Student: The target is a DUF4269 domain-containing protein from Paenibacillaceae, and the binder is a 63-residue minibinder.

Target sequence: MDWKDPAYLQDGSPAQIEVYRLLKKHLLFEKLSPYSPILVGTVPIGIHVAGSDLDLICAVSDFDAFEAAMIEAFRRERHFEIVRRVVAGLERIKVNFTLECWPIEIFAQSIRTVDQNGYRHMVVEARMLALFGPDFQSEIMRLKESGLKTEPAFAKALKLEGDPCLKLLELAEWTDEQLLALIVAD

Starting binder: RRVRIYPGDRPGRIYIVREYYEGSDTVTTRPMTEEEIEEVKRKADWGDDSGEDDDLVIIIRYE

Predicted starting complex, target first:
């Protein structure tokens, strides 16, 4: 799967087709093209619930230029907000706004988008959904609809202990054979 | 490659607002109010935090 190209959404569920239409109508990937954008989260992997955000990740080296570009592109969108944070000398930016009925969140860091936690979570979650099949996906959806966030839902379904987000990052390094060992027939 | 941003000479936790204005070259900076700090802390679940304190938080507004 090439997650960098959103065109796969055109062949997906009704929600995925609607998201692709939204991305194209509002030129979201075109506007973000200098920043290696990837659509991440639950819509790409088919486990979104009502009210889910659309999450994009970006790779940025010049945070002041990125701030200015986001203001130029999106300042008139509903609920437009930018927050910048520096934690232990490492900078990140979050941009929020609403397009039609979809809350949008753009998260920018100084590392490649394929190395960001949002990408790594999505890819390992997608691998597990494909490997474990539709009964597993139904259990994930049941847990999410009961109020759990995605990573907690995966951790609970797999009976993993510890911080769900950190645990899934560990699983991201596992082979498919190692992942399959998490589901025991008994 | 770390980048440190301070609104002045003081190190430590800093909470500011940067304001842009329609039709102006002016960009202003001011401290957050206590209410703004509490709001940004309430919304600060970025998913990838290690629990470390912020060095700097900037709300960007366009007026």
């Amino acid at each position: 799967m090439d997650w960098k190209d959103p065109a796969y959404l055109q062949d997906g569920s009704p929600a995925q087709i609607e998201v692709y239409r939204l991305l194209k109508k509002h030129l979201l990937f075109e506007k973000l093209s200098p920043y290696s954008p990837i659509l991440v989260g639950t819509v790409p992997i088919g486990i979104h619930v009502a009210g889910s955000d659309l999450d994009l990740i970006c790779a940025v080296s010049d945070f002041d230029a990125f701030e200015a570009a986001m203001i130029e592109a999106f300042r008139r969108e509903r609920h437009f907000e930018i927050v910048r944070r520096v934690v232990a000398g490492l900078e990140r930016i979050k941009v929020n706004f609403t397009l039609e009925c979809w809350p949008i969140e753009i998260f920018a860091q100084s590392i490649r988008t394929v190395d960001q936690n949002g990408y790594r979570h999505m890819v390992v979650e997608a691998r597990m959904l494909a490997l474990f099949g539709p009964d597993f996906q139904s259990e994930i959806m049941r847990l999410k609809e009961s109020g759990l966030k995605t990573e907690p839902a995966f951790a609970k379904a797999l009976k993993l202990e510890g911080d769900p987000c950190l645990k899934l990052l560990e699983l991201a390094e596992w082979t498919d054979e190692q992942l399959l060992a998490l589901i025991v027939a008994d | 490659r770390r980048v440190r941003i301070y609104p002045g000479d003081r190190p430590g936790r800093i909470y500011i607002v940067r304001e842009y204005y329609e039709g102006s070259d002016t960009v202003t900076t001011r401290p957050m109010t206590e209410e703004e700090i509490e709001e940004v802390k309430r919304k600060a679940d970025w998913g990838d935090d290690s629990g470390e304190d912020d060095d700097l938080v900037i709300i960007i507004r366009y007026e």

How does this design sit?

Tutor: Its fourth strand pairs with the backbone of target Ile82, Arg84 and Val86. Binder Trp46 reaches from a loop onto the target's sheet, and nearby aspartates form salt bridges with target Arg85. All structures and outcomes here come from computation, not measurement. Each variant is compared with the reference, the best design so far.

Student: What about p.Lys43Arg with p.Ile59Val? Helical Lys43 grazes target Glu81 and Lys94, and Ile59, in the pairing strand, brushes target Ile82.

Tutor: Predicted binding is essentially unchanged, so the reference stays. Arg43 forms a salt bridge with target Glu81, while Val59 makes only light contact. The added bridge brings the pair no evident benefit.

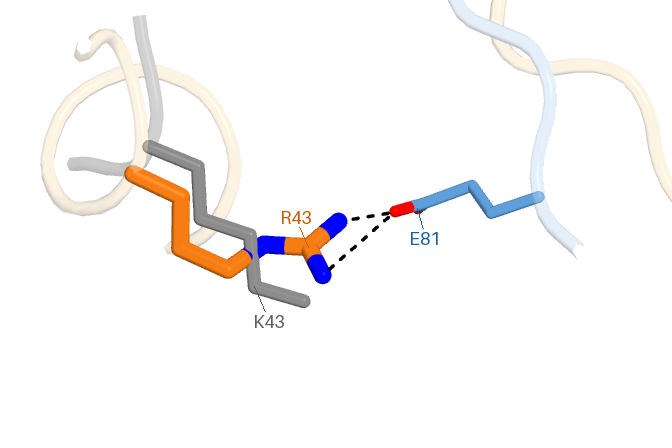
The p.Lys43Arg edit beside target Glu81, with the old side chain gray, the new one orange and the target residue blue. Dashes in these pictures mark polar contacts in a single prediction; only those that persist from model to model count as bonds in the text.

Student: And p.Val3Met with p.Asp55Ser? Val3, in the first strand, has no steady target contact. Asp55 pairs with and rests against target Val86, and hydrogen-bonds to the backbone of Ala88 and Gly89.

Tutor: Predicted binding is weaker. The binder cannot be placed reliably, so its new contacts are unknown. Serine may be too short to reach that target loop, but either edit could be responsible.

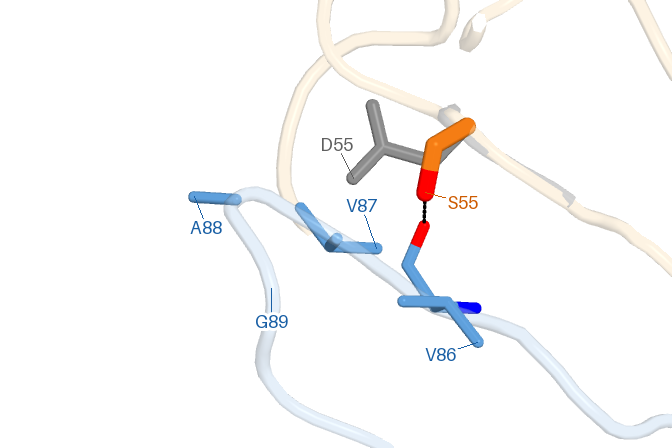
The p.Asp55Ser edit with target Val86, Val87, Ala88 and Gly89.

Student: What of p.Arg18Pro with p.Asp54Thr? Second-strand Arg18 forms a salt bridge with target Glu67, close to the like-charged Arg84. Binder loop residue Asp54 bridges to target Arg85.

Tutor: They bring a large predicted loss, with no dependable pose. Both edits remove a charge partner, and proline may also disrupt the strand because it lacks a backbone NH.

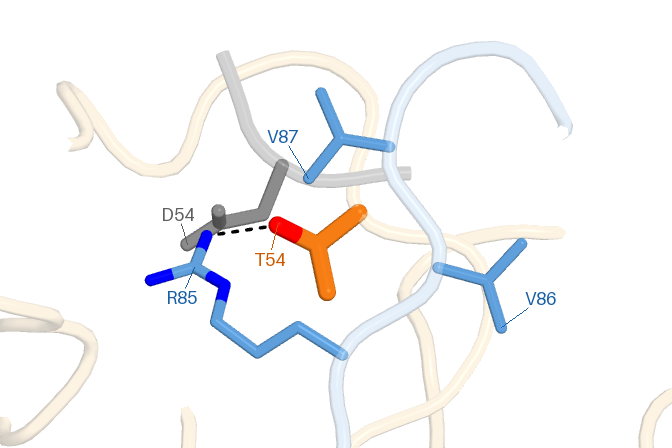
The p.Asp54Thr edit with target Arg85, Val86 and Val87.

Student: How does p.Ile59Val fare alone, given that isoleucine's light contact with target Ile82?

Tutor: It is predicted to be tolerated, without a gain, and is not kept. Val59 lies against target Glu81 and Val83. Both side chains are beta-branched and suit strands, which may explain the tie.

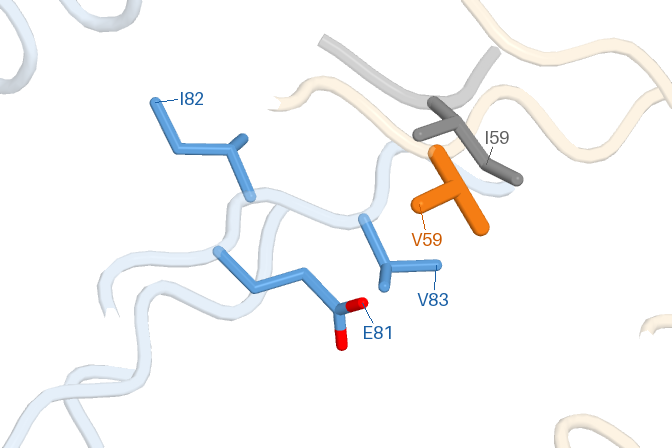
The p.Ile59Val edit with target Glu81, Ile82 and Val83.

Student: What about p.Glu22His with p.Tyr62Leu? Loop residue Glu22 forms salt bridges with target Arg75 and Arg76. Fourth-strand Tyr62 lies against target Ile71 and Arg75, hydrogen-bonding to the latter.

Tutor: The pair is predicted to impair binding, and placement is uncertain. Losing the negative charge, the aromatic ring or its hydroxyl could loosen this end of the interface.

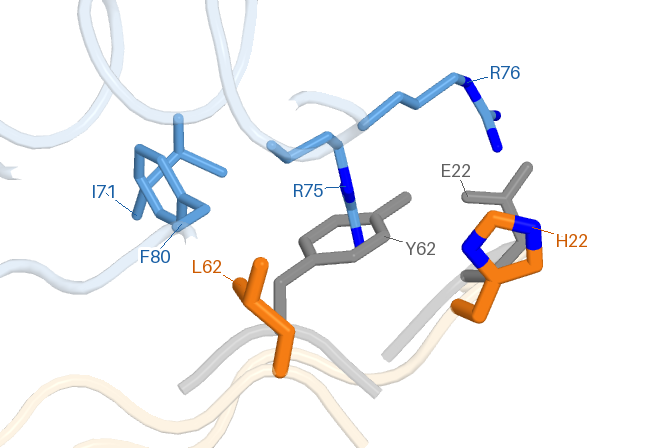
The p.Tyr62Leu and p.Glu22His edits with target Ile71, Arg75, Arg76 and Phe80.

Student: And p.Arg18His, changing only the partner of target Glu67?

Tutor: Predicted binding is much weaker, again without a trustworthy pose. Histidine is shorter and mostly neutral, so it probably cannot maintain the salt bridge. That also fits the proline variant.

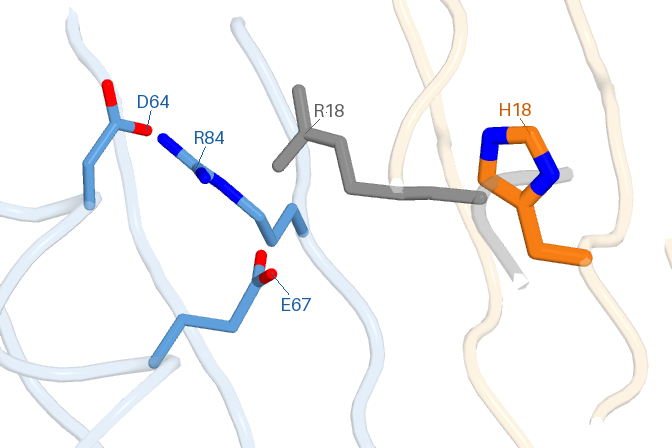
The p.Arg18His edit with target Asp64, Glu67 and Arg84.

Student: What does p.Ile14Arg do? Ile14 sits in the second strand with no consistent target contact.

Tutor: It is predicted to be advantageous, and this variant becomes the reference. Arg14 has no steady contact either, though binder Val3 now meets target Val86 and binder Asp54 settles against target Arg85. The effect may be indirect, since contacts at the edited position do not explain it.

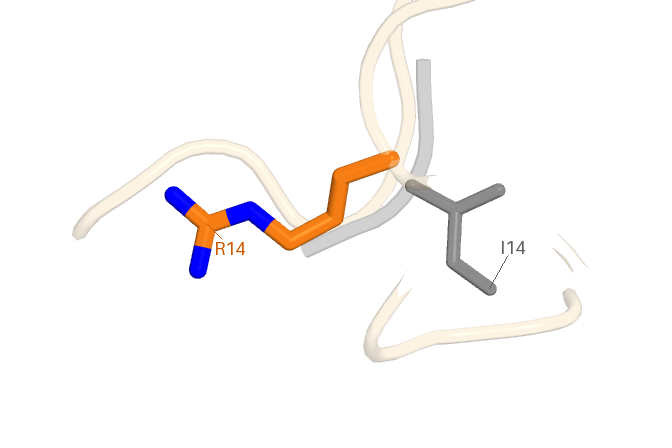
The p.Ile14Arg edit, with no target residue close enough to draw.

Student: And p.Arg1Met? The binder's terminal arginine only skims target Ser61, Asp62, Phe63 and Glu91.

Tutor: Predicted binding stays about level, so the reference is unchanged. Met1 finds no lasting partner, which suggests those glancing contacts contribute little.

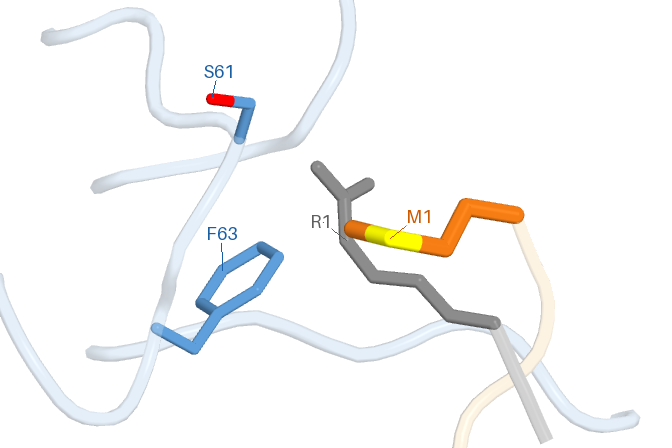
The p.Arg1Met edit with target Ser61 and Phe63, the old binder overlaid on the new pose.

Student: What if p.Arg1Met comes with p.Pro7Val? Arg1 has those same light contacts, and first-strand Pro7 has no steady ones.

Tutor: There is a large predicted gain, and both edits join the reference. The pose shifts, and Met1 lies against target Arg75 and Arg76. Binder Lys43 gains packing and a salt bridge with target Glu81, and binder Ala44 meets target Arg85. Binder Val3 leaves target Val86, while binder Arg18 loses both its bridge to target Glu67 and its closeness to Arg84.

Val7 has no steady target contact, but replacing proline may regularize the strand and favor this pose. The methionine edit is insufficient alone, and whether valine would suffice is unknown.

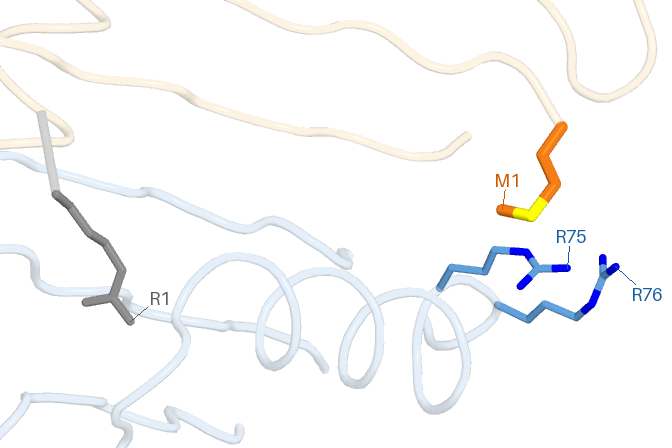
The p.Arg1Met edit with target Arg75 and Arg76, the old binder overlaid on the new pose.

Student: How about p.Trp46Phe with p.Ile59Val? Trp46 nestles against target Val83, Arg85, Arg92, Ile93, Lys94 and Phe107, and Ile59 now rests on target Glu81 and Val83.

Tutor: Together they are predicted to be damaging. Both new side chains keep those partners, but binder Ala44 loses its packing against target Arg85. The smaller residues may fill the space less well. Valine's earlier tolerance applies to a different pose, so phenylalanine cannot take all the blame.

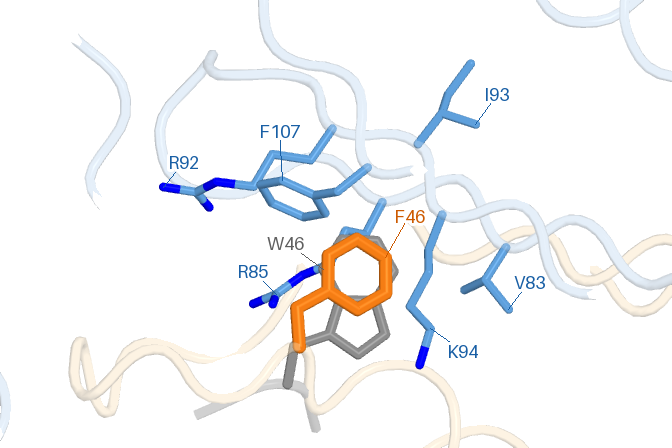
The p.Trp46Phe edit with target Val83, Arg85, Arg92, Ile93, Lys94 and Phe107.

Student: And p.Asp53Glu with p.Val57Leu? Loop residue Asp53 grazes target Val87, and Val57, in the pairing strand, brushes target Val83 and Arg84.

Tutor: Predicted binding is far weaker. Glu53 still grazes target Val87, and Leu57 presses against target Arg85. Binder Asp55 gains contacts with target Val86, Ala88 and Gly89, but binder Trp46 loses target Ile93. Leucine may disturb the fit nearby, though the contacts do not account for so large a drop.

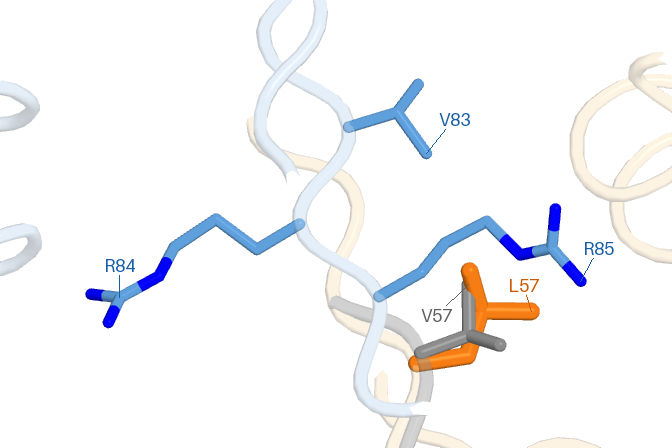
The p.Val57Leu edit with target Val83, Arg84 and Arg85.

Student: What about p.Arg61His? This fourth-strand arginine lies along target Glu81 and forms a salt bridge with it.

Tutor: It is predicted to impair binding severely. His61 keeps the packing but not the bridge. Binder Met1 also loses target Arg75, while binder Ile60 gains packing against target Ile82. A long, positive side chain appears important here.

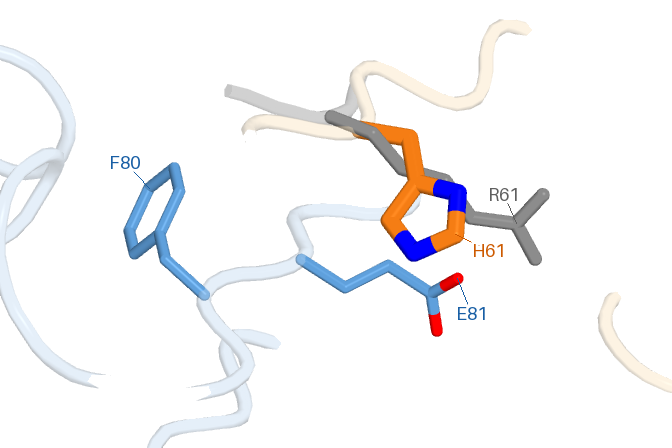
The p.Arg61His edit with target Phe80 and Glu81.

Student: And p.Glu52Leu with p.Val57Asn? Loop residue Glu52 skims target Val87 and Ala88, while Val57 lightly touches target Val83 and Arg84.

Tutor: The predicted loss is large, and no reliable pose emerges. Asparagine, like leucine, lacks valine's beta-branching, so both replacements at 57 might support the strand less well. Neither is tested alone.

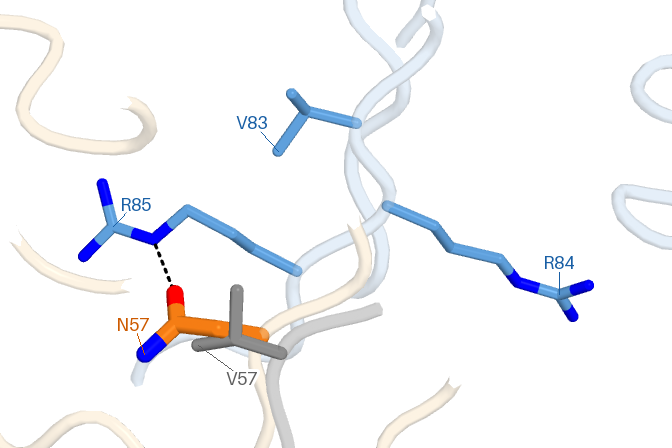
The p.Val57Asn edit with target Val83, Arg84 and Arg85.

Student: What happens with p.Glu34Pro and p.Trp46Phe? Helical Glu34 has no steady target partner, and Trp46 occupies its patch on the target's sheet.

Tutor: Predicted binding is weaker. Pro34 makes no steady contact, and Phe46 keeps the patch except for target Phe107. Binder Asp55 gains a hydrogen bond to the backbone of target Ala88. The smaller ring is again a suspect, but proline could also strain the helix.

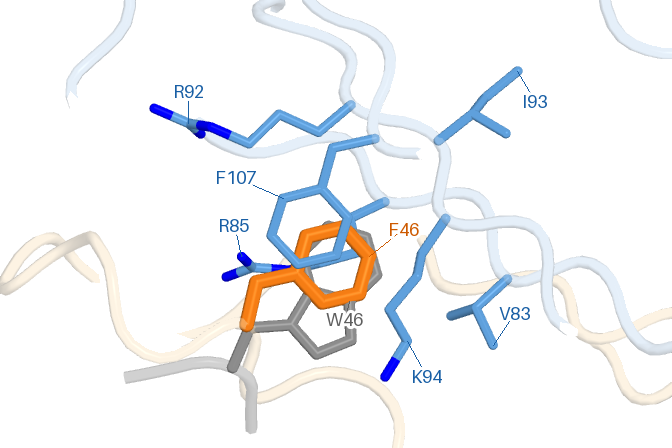
The p.Trp46Phe edit with target Val83, Arg85, Arg92, Ile93, Lys94 and Phe107.

Student: And p.Pro11Lys with p.Gly51Pro? Both are loop positions without steady target contacts.

Tutor: That gives a predicted loss, so the reference stands. Neither new residue engages the target, and binder Asp55 gains a hydrogen bond to the backbone of target Ala88. The contacts do not explain the result, though altered loop flexibility might.

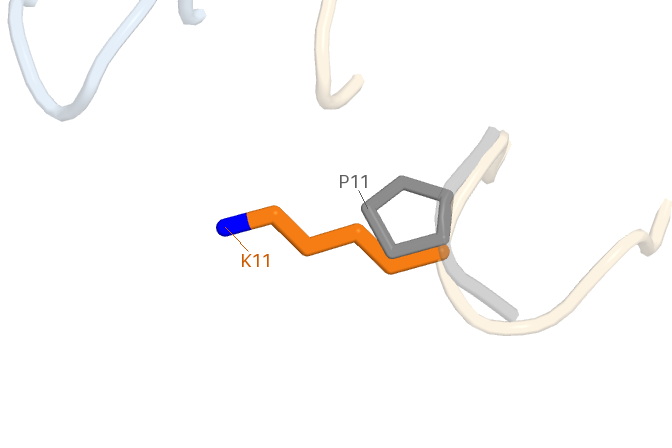
The p.Pro11Lys edit, with no target residue close enough to draw.

Student: Which design is best overall?

Tutor: The one carrying p.Arg1Met, p.Pro7Val and p.Ile14Arg. Its predicted binding is much stronger than the starting design's, and its interface is modelled with confidence.

Final binder: MRVRIYVGDRPGRRYIVREYYEGSDTVTTRPMTEEEIEEVKRKADWGDDSGEDDDLVIIIRYE

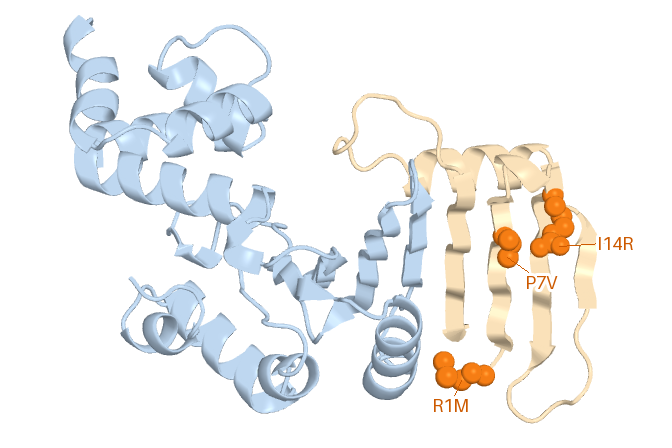
The whole final complex, with the target pale blue, the binder pale orange and the side chains that differ from the start as orange spheres.

Student: So what does this target want from a binder?

Tutor: The predictions favor a strand that pairs binder Asp55, Leu56, Ile58 and Ile60 with the backbone of target Val86, Arg84 and Ile82. Beside it, they favor a large aromatic at binder position 46 and a long, positive side chain at 61 facing target Glu81, which binder Lys43 also reaches.

The best model surrounds target Arg85 with acidic binder residues at 48, 49 and 54, and meets target Arg75 with binder Met1, Glu22 and Tyr62. Away from the contacts, the predictions favor binder Arg14 and, alongside Met1, Val7.

They argue against histidine at binder position 61, or at 18 in the starting pose. More tentatively, since the evidence comes from paired edits, they discourage shrinking Trp46, replacing Val57, removing interface acids or introducing prolines.